Student: How does this minibinder sit on its target, a DUF1579 domain-containing protein?

Target: MTRSSNVDQLNILIGEWETTVPERDVQGRTTFEWLESGGFLIQRSTVQQPDYPDSISVIGATGSDGALQQHYFDSRGVARIYDVVLKDNVLLIFRDGPDWPQRFVGHVSEDGNTIHARLERGTYPGGPLEHDFDMVYSRVRAR

Starting binder: MSEIVISVRVEDDEELRRLVEDAAELFKKSGANIVLKPGFGGIGNRRFLVILEFLLDILERRNEKFKSNPELRELAKRIREFAEEVKKRLR

Modelled complex:
């Protein structure tokens, strides 16, 4: 497996994004930046609404045979590990358990400035998934 | 486009190995730059099935050779059915 090829594809995420969940009137910020000279992508997310957690994630080739994973930690003390796949500007982030599954599929626009994502959840591993909410990432213009 | 390589842990599960090989052939015939490697290491069966569904969705949405070729679309339909059979066994 070519580790640099898998990780380098994450470069399309680098930068600062305004994040919105229109269905719930939730807004926030997400940044992605390389840890030092590369190899891991650091994601930081904040939410304007006080009842929602802030989070930090590390994304890199930590899975079996260099598969990409996201290690997620938030201000509530929750920790989770997700599998990550990026193909043709479509981003999959998911976990199948051990309790209830979550799936994120985000489509990066051709100009690289917008991500339209759908989040889904289920009730048990391997079971059917239902729509949870949609989310939009909009790149903050350079200053 | 960039190639992705996914190692799938099939071990001695011959049905899963065949599913992985059939999917790999579909992706190869479609020119999708997706390589699936069945073996003793890699992503486990249930997680692979999630990734497979995702990759098939991308193929159907984005790949012009696939969209213009009914034989490839029929093969993908059979692979989705086979994947569902494998998924039921894993419960």
């Amino acid at each position: 497996m070519t580790r640099s090829s898998n990780v380098d594809q994450l470069n399309i995420l680098i930068g600062e994004w305004e994040t919105t969940v229109p269905e719930r009137d939730v807004q926030g910020r997400t940044t992605f930046e390389w840890l030092e000279s590369g190899g891991f992508l650091i994601q930081r997310s904040t939410v304007q609404q006080p009842d929602y957690p802030d989070s930090i994630s590390v994304i890199g080739a930590t899975g079996s045979d260099g598969a990409l994973q996201q290690h997620y930690f938030d201000s509530r003390g929750v920790a989770r590990i997700y599998d990550v796949v990026l193909k043709d500007n479509v981003l999959l982030i998911f976990r199948d358990g051990p309790d209830w599954p979550q799936r994120f599929v985000g489509h990066v626009s051709e100009d690289g400035n917008t991500i339209h994502a759908r989040l889904e959840r289920g009730t048990y591993p391997g079971g059917p998934l239902e729509h949870d909410f949609d989310m939009v990432y909009s790149r903050v213009r350079a200053r | 486009m960039s190639e992705i390589v996914i190692s799938v842990r099939v071990e001695d599960d011959e049905e899963l190995r065949r599913l992985v090989e059939d999917a790999a052939e579909l992706f190869k015939k479609s020119g999708a730059n997706i390589v699936l490697k069945p073996g003793f290491g890699g992503i486990g069966n249930r997680r692979f099935l999630v990734i497979l569904e995702f990759l098939l969705d991308i193929l159907e949405r984005r790949n012009e050779k696939f969209k213009s070729n009914p034989e490839l679309r029929e093969l993908a339909k059979r692979i989705r059915e086979f994947a569902e059979e494998v998924k039921k066994r894993l419960r």

Tutor: The binder's second helix lies across target strands bearing V85, V90, L92 and F94, flanked by salt bridges to the target's D83 and R103. The binder's first two strands and nearby loops meet the target's K87 and D65. All structures and binding outcomes here are computed predictions, not measurements. Each variant is compared with the parent sequence, the best design so far.

Student: Do A to S at position 32 and R to I at position 46 favour binding?

Tutor: They are predicted to disfavour it strongly. A32 made a backbone hydrogen bond to the target's K87, and R46 rested against its D96. The variant has no reliable placement, so blame is uncertain.

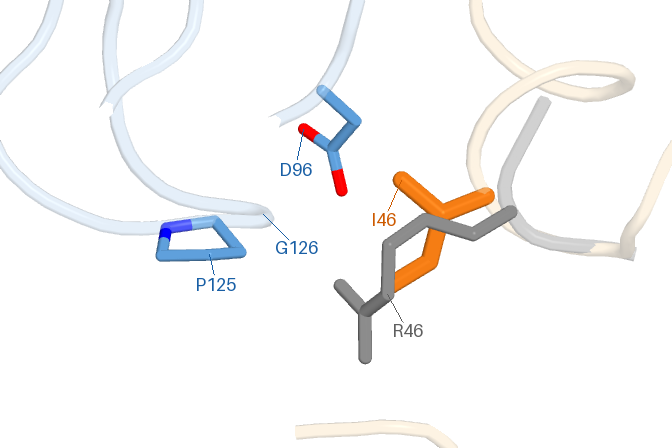
R to I at position 46 near target D96, with the old side chain gray, the new orange and target residues blue. Here and below, any dashes link polar atoms that lie close in one sampled model; the discussion ignores those that don't recur across predictions.

Student: Are M to A at position 1 and R to E at position 46 likely to gain or lose affinity?

Tutor: Likely to lose much, with no dependable pose. The binder's M1 had no steady contact, while glutamate at 46 might repel the target's D96.

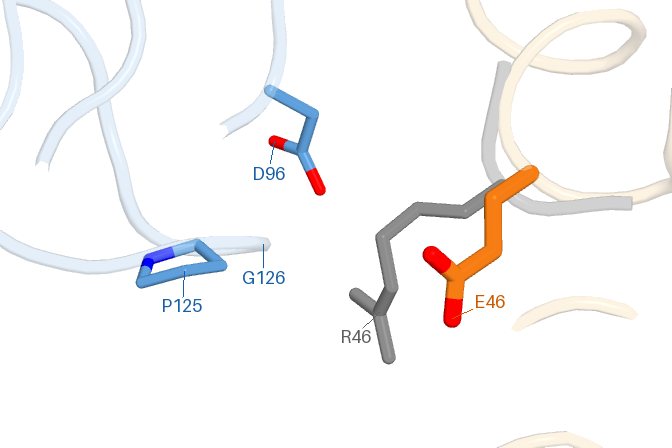
R to E at position 46, near target D96 and P125.

Student: Is the binder improved by R to K at position 47 and L to D at position 55?

Tutor: It appears not; predicted binding worsens sharply, and docking becomes uncertain. R47 bridged to the target's D83 and touched F94, while L55 lay against its K87. Lysine keeps the charge, but aspartate may be costly to bury.

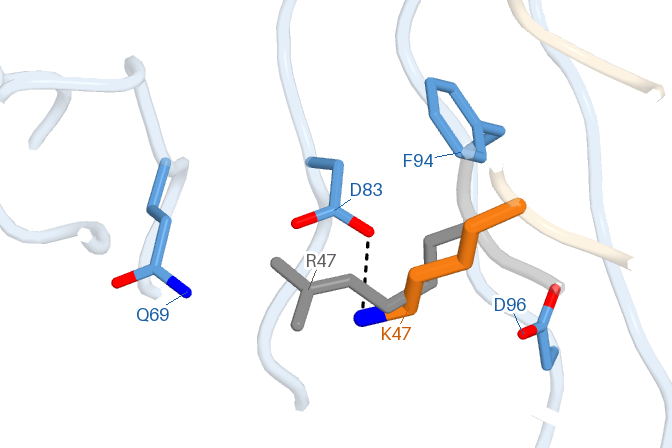
R to K at position 47, near target D83 and F94.

Student: With A to V at position 32 and R to Q at position 61, should we expect improvement?

Tutor: No, expect a decline. V32 loses the backbone bond to the target's K87, and Q61, like the arginine, only grazes its H107. The binder's S2 and I58 also lose K87 contacts, and S7 its packing on D65, suggesting a small shift.

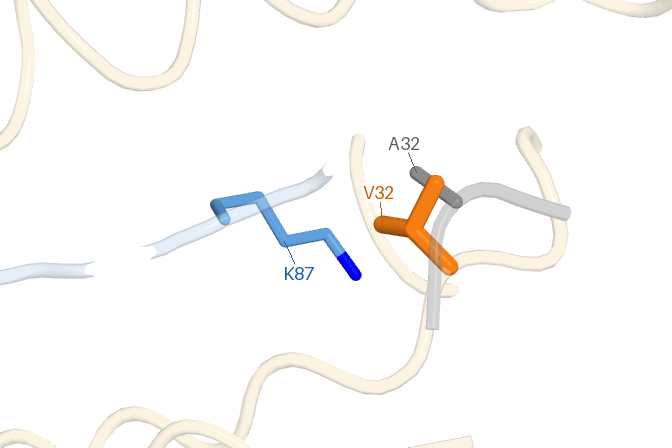
A to V at position 32, beside target K87.

Student: Do I to R at position 4 and S to N at position 7 leave the binder holding the target better or worse?

Tutor: Far worse in prediction, with no settled pose. I4 leaned on the target's K87, which arginine could repel. S7 hydrogen-bonded to the target's D65, as asparagine could in principle.

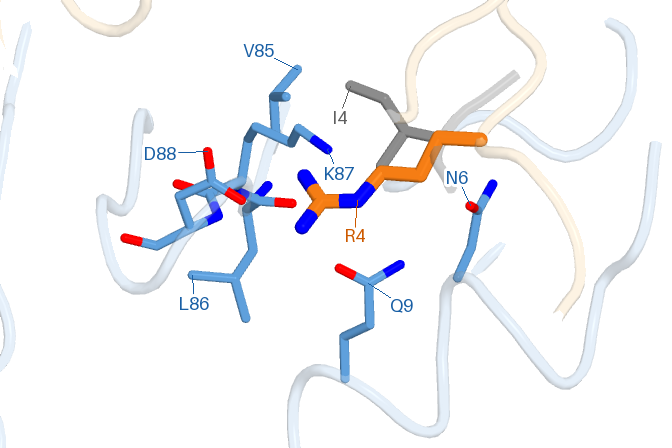
I to R at position 4, overlaid on the parent pose near target K87.

Student: Do I to A at position 34 and E to Q at position 53 favour binding?

Tutor: The model strongly disfavours them and finds no convincing fit. Alanine shrinks a strand residue that supported the target's K87, and glutamine removes the charge that paired with its R103. Either could matter.

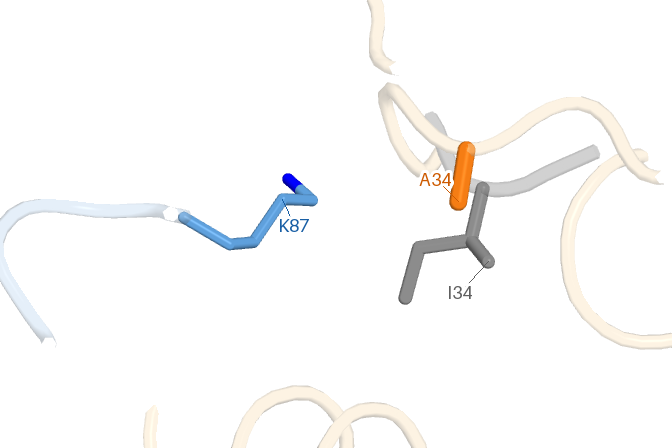
I to A at position 34, beside target K87.

Student: Would R to I at position 47 and I to E at position 58 gain or lose affinity?

Tutor: A large loss is likely, and the placement is unclear. Isoleucine cannot bridge to the target's D83. Glutamate replaces a side chain nestled against the target's K87, D88 and V90, perhaps repelling D88.

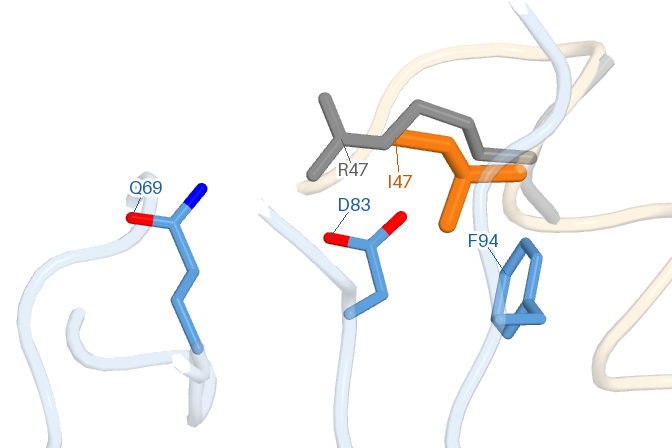
R to I at position 47, overlaid on the parent pose near target D83 and F94.

Student: Do V to T at position 5 and R to I at position 46 improve the binder?

Tutor: Apparently not; modelled binding falls steeply, without a trustworthy pose. The binder's V5 only brushed the target's N6. Losing R46 beside the target's D96 is a recurring suspect, though never an isolated one.

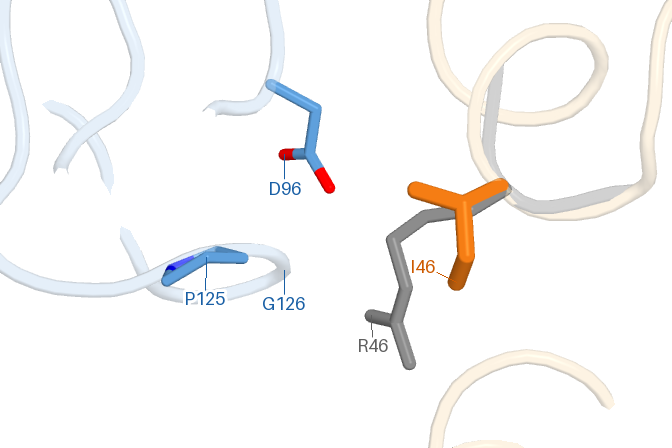
R to I at position 46, near target D96 and G126.

Student: Should we expect improvement from A to L at position 32 and F to K at position 54?

Tutor: No, expect a steep decline, with docking unresolved. F54 covered the target's V85, V90, L91, L92 and V105, a greasy patch that probably suits lysine poorly. Leucine might also crowd the backbone bond to the target's K87.

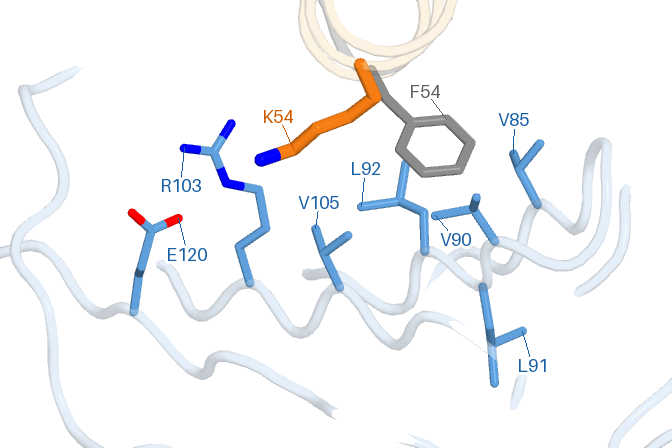
F to K at position 54, overlaid on the parent pose near target V85, V90 and L92.

Student: How does binding compare with the parent's after R to S at position 47 and V to P at position 50?

Tutor: Much worse, by prediction, with no firm pose. Both original residues touched the target's F94. Serine gives up the salt bridge to its D83, and proline may disrupt the binder's helix.

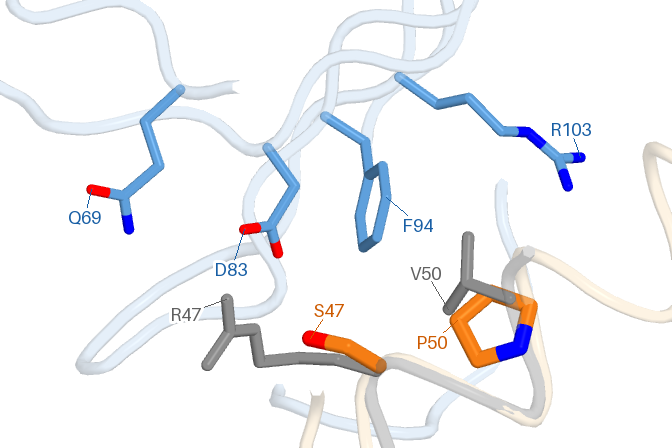
R to S at position 47 and V to P at position 50, overlaid on the parent pose near target D83 and F94.

Student: Do S to N at position 7 and I to L at position 43 favour or disfavour binding?

Tutor: They are predicted to do neither. N7 keeps the hydrogen bond and packing with the target's D65, while L43 leaves its A67 and skims D83. This points to arginine at 4 as the likelier problem earlier.

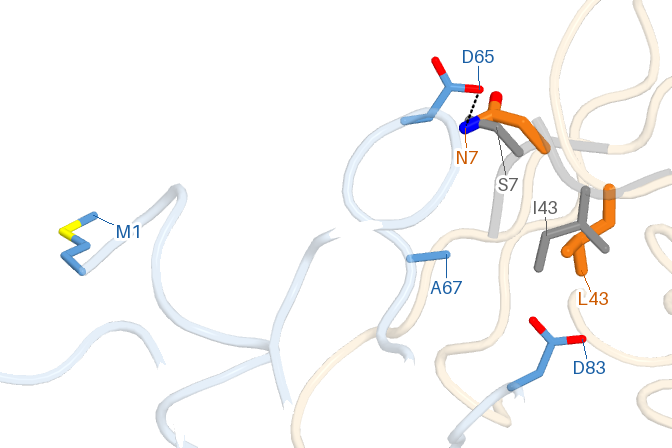
S to N at position 7 and I to L at position 43, near target D65, A67 and D83.

Student: How would affinity fare with R to P at both positions 46 and 47?

Tutor: It would likely drop greatly; no clear pose emerges. The arginines that met the target's D96, D83 and F94 are gone, and consecutive prolines may distort the helix.

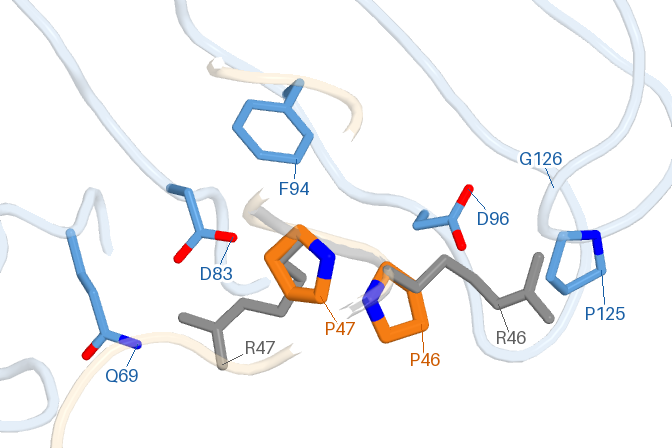
R to P at positions 46 and 47, overlaid on the parent pose near target D83, F94 and D96.

Student: Is the binder improved by R to E at position 9 and I to R at position 51?

Tutor: It appears not; predicted binding is far worse. Binder position 9 has no steady contact either way. R51 still touches the target's V85 and F94 and adds a salt bridge to D83, but the binder's R47 loses its F94 contact and S7 its packing on D65. The new bridge may not repay burying a charge.

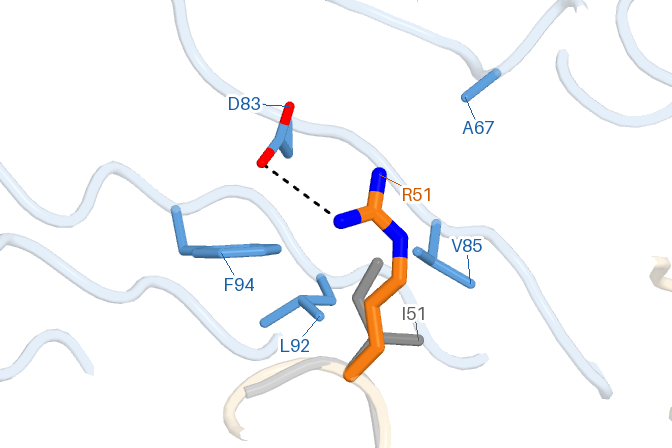
I to R at position 51, near target D83, V85 and F94.

Student: If we introduced R to Y at position 46 and F to Y at position 54, would the binder improve?

Tutor: No, expect a large decline and an uncertain pose. The positive charge beside the target's D96 disappears, and Y54 may push a hydroxyl into the hydrophobic patch that phenylalanine covered.

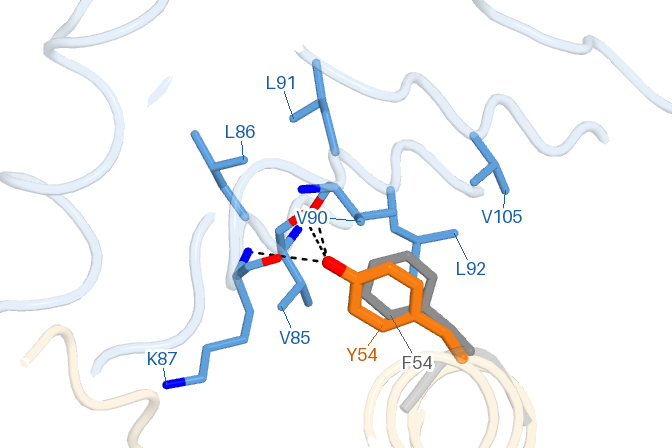
F to Y at position 54, near target V85, V90 and L92.

Student: With R to P at position 46 and F to N at position 54, how does the variant compare with its parent?

Tutor: Far worse in the model, which cannot place the binder reliably. Small, polar asparagine probably leaves that hydrophobic patch uncovered, while proline removes the arginine beside the target's D96.

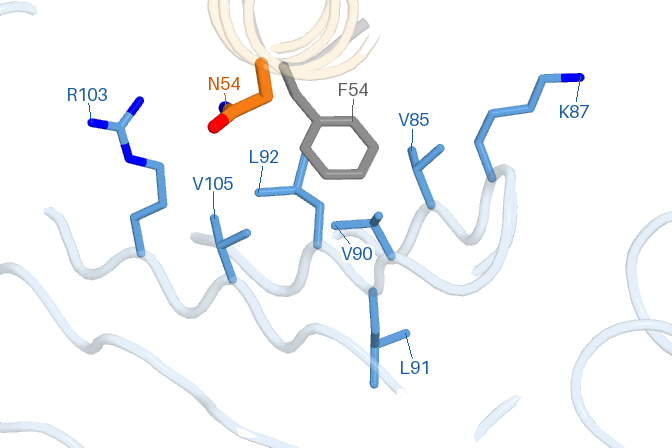
F to N at position 54, overlaid on the parent pose near target V85, L92 and V105.

Student: Do I to N at position 6 and G to Y at position 41 favour binding?

Tutor: They are predicted to disfavour it heavily, leaving no credible pose. The binder's I6 had no steady contact and G41 hardly reached the target's D65, so contacts explain little. The binder's own fold may suffer.

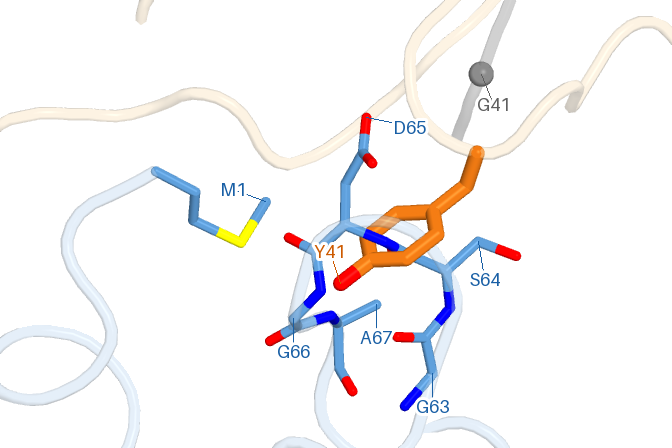
G to Y at position 41, overlaid on the parent pose near target S64 and D65.

Student: Are R to K at position 47 and V to T at position 50 likely to gain or lose affinity?

Tutor: Likely to gain, and this becomes the parent sequence. K47 keeps the salt bridge to the target's D83 and the contact with F94, and adds packing on D83. T50, shaped like valine, still meets F94. Neither earns sole credit, but aspartate at 55 now looks the likelier cause of the earlier decline with K47.

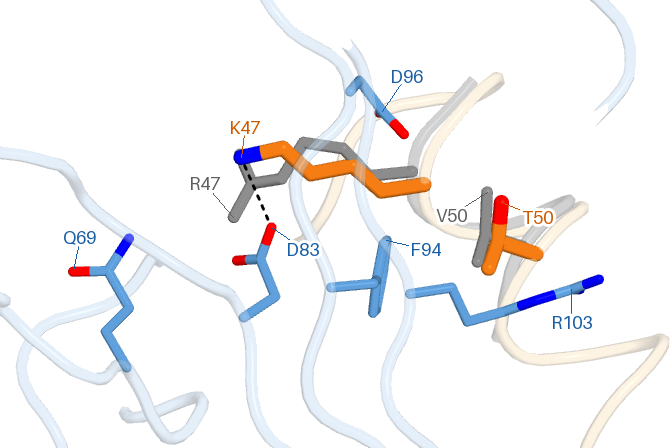
R to K at position 47 and V to T at position 50, near target D83 and F94.

Student: Is this parent improved by I to V at position 58 and R to E at position 61?

Tutor: It appears so in prediction, and both carry forward. V58 retains contact with the target's K87, D88 and V90. E61 hydrogen-bonds to the target's H107, which arginine scarcely reached. That bond may help, though the edits came together.

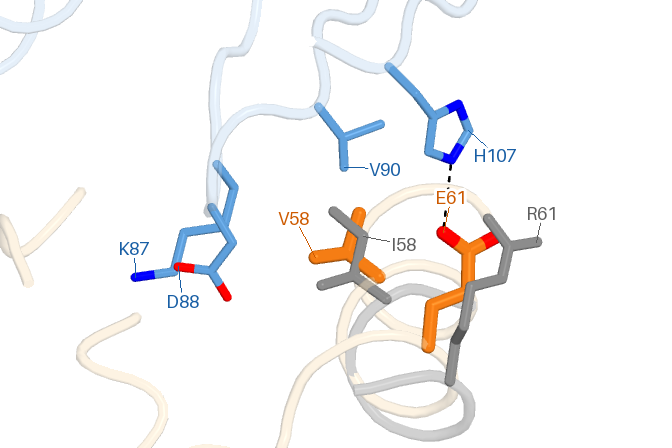
I to V at position 58 and R to E at position 61, near target D88, V90 and H107.

Student: Which design is best overall?

Tutor: This one, with K47, T50, V58 and E61. It has a confidently modelled interface and is predicted to bind far better than the start.

Final binder: MSEIVISVRVEDDEELRRLVEDAAELFKKSGANIVLKPGFGGIGNRKFLTILEFLLDVLEERNEKFKSNPELRELAKRIREFAEEVKKRLR

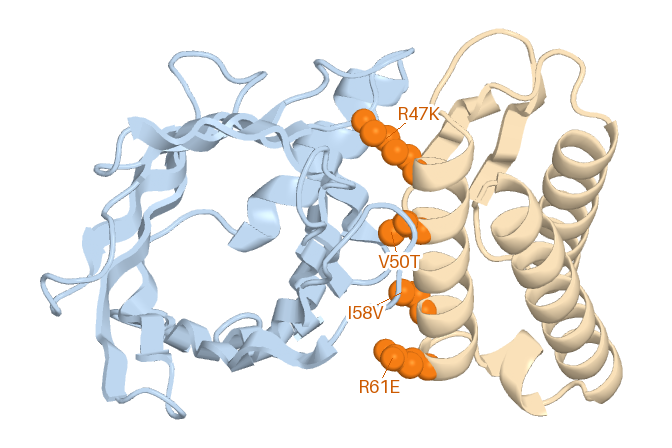
The final complex, with the target pale blue, the binder pale orange and changed side chains as orange spheres.

Student: What does this target want from a binder?

Tutor: The predictions favour a hydrophobic centre, with the binder's F54 and I51 covering the target's strands, and compact threonine or valine at 50 against its F94. Around that, they favour a positive residue at 47 for the target's D83, glutamate at 53 for R103, and a hydrogen-bond partner such as glutamate at 61 for H107. Serine or asparagine at 7 suits the target's D65.

The target's K87 appears to want nonpolar neighbours at binder positions 4, 34, 55 and 58, plus backbone bonds from 2, 32 and 33. Keeping A32 and R46 looks prudent, since every variant replacing either declined, although R46 has no steady contact in the final model.

The predictions argue against charged or polar groups in the hydrophobic centre and prolines in the helix. Because edits came in pairs, each single-position preference remains an inference.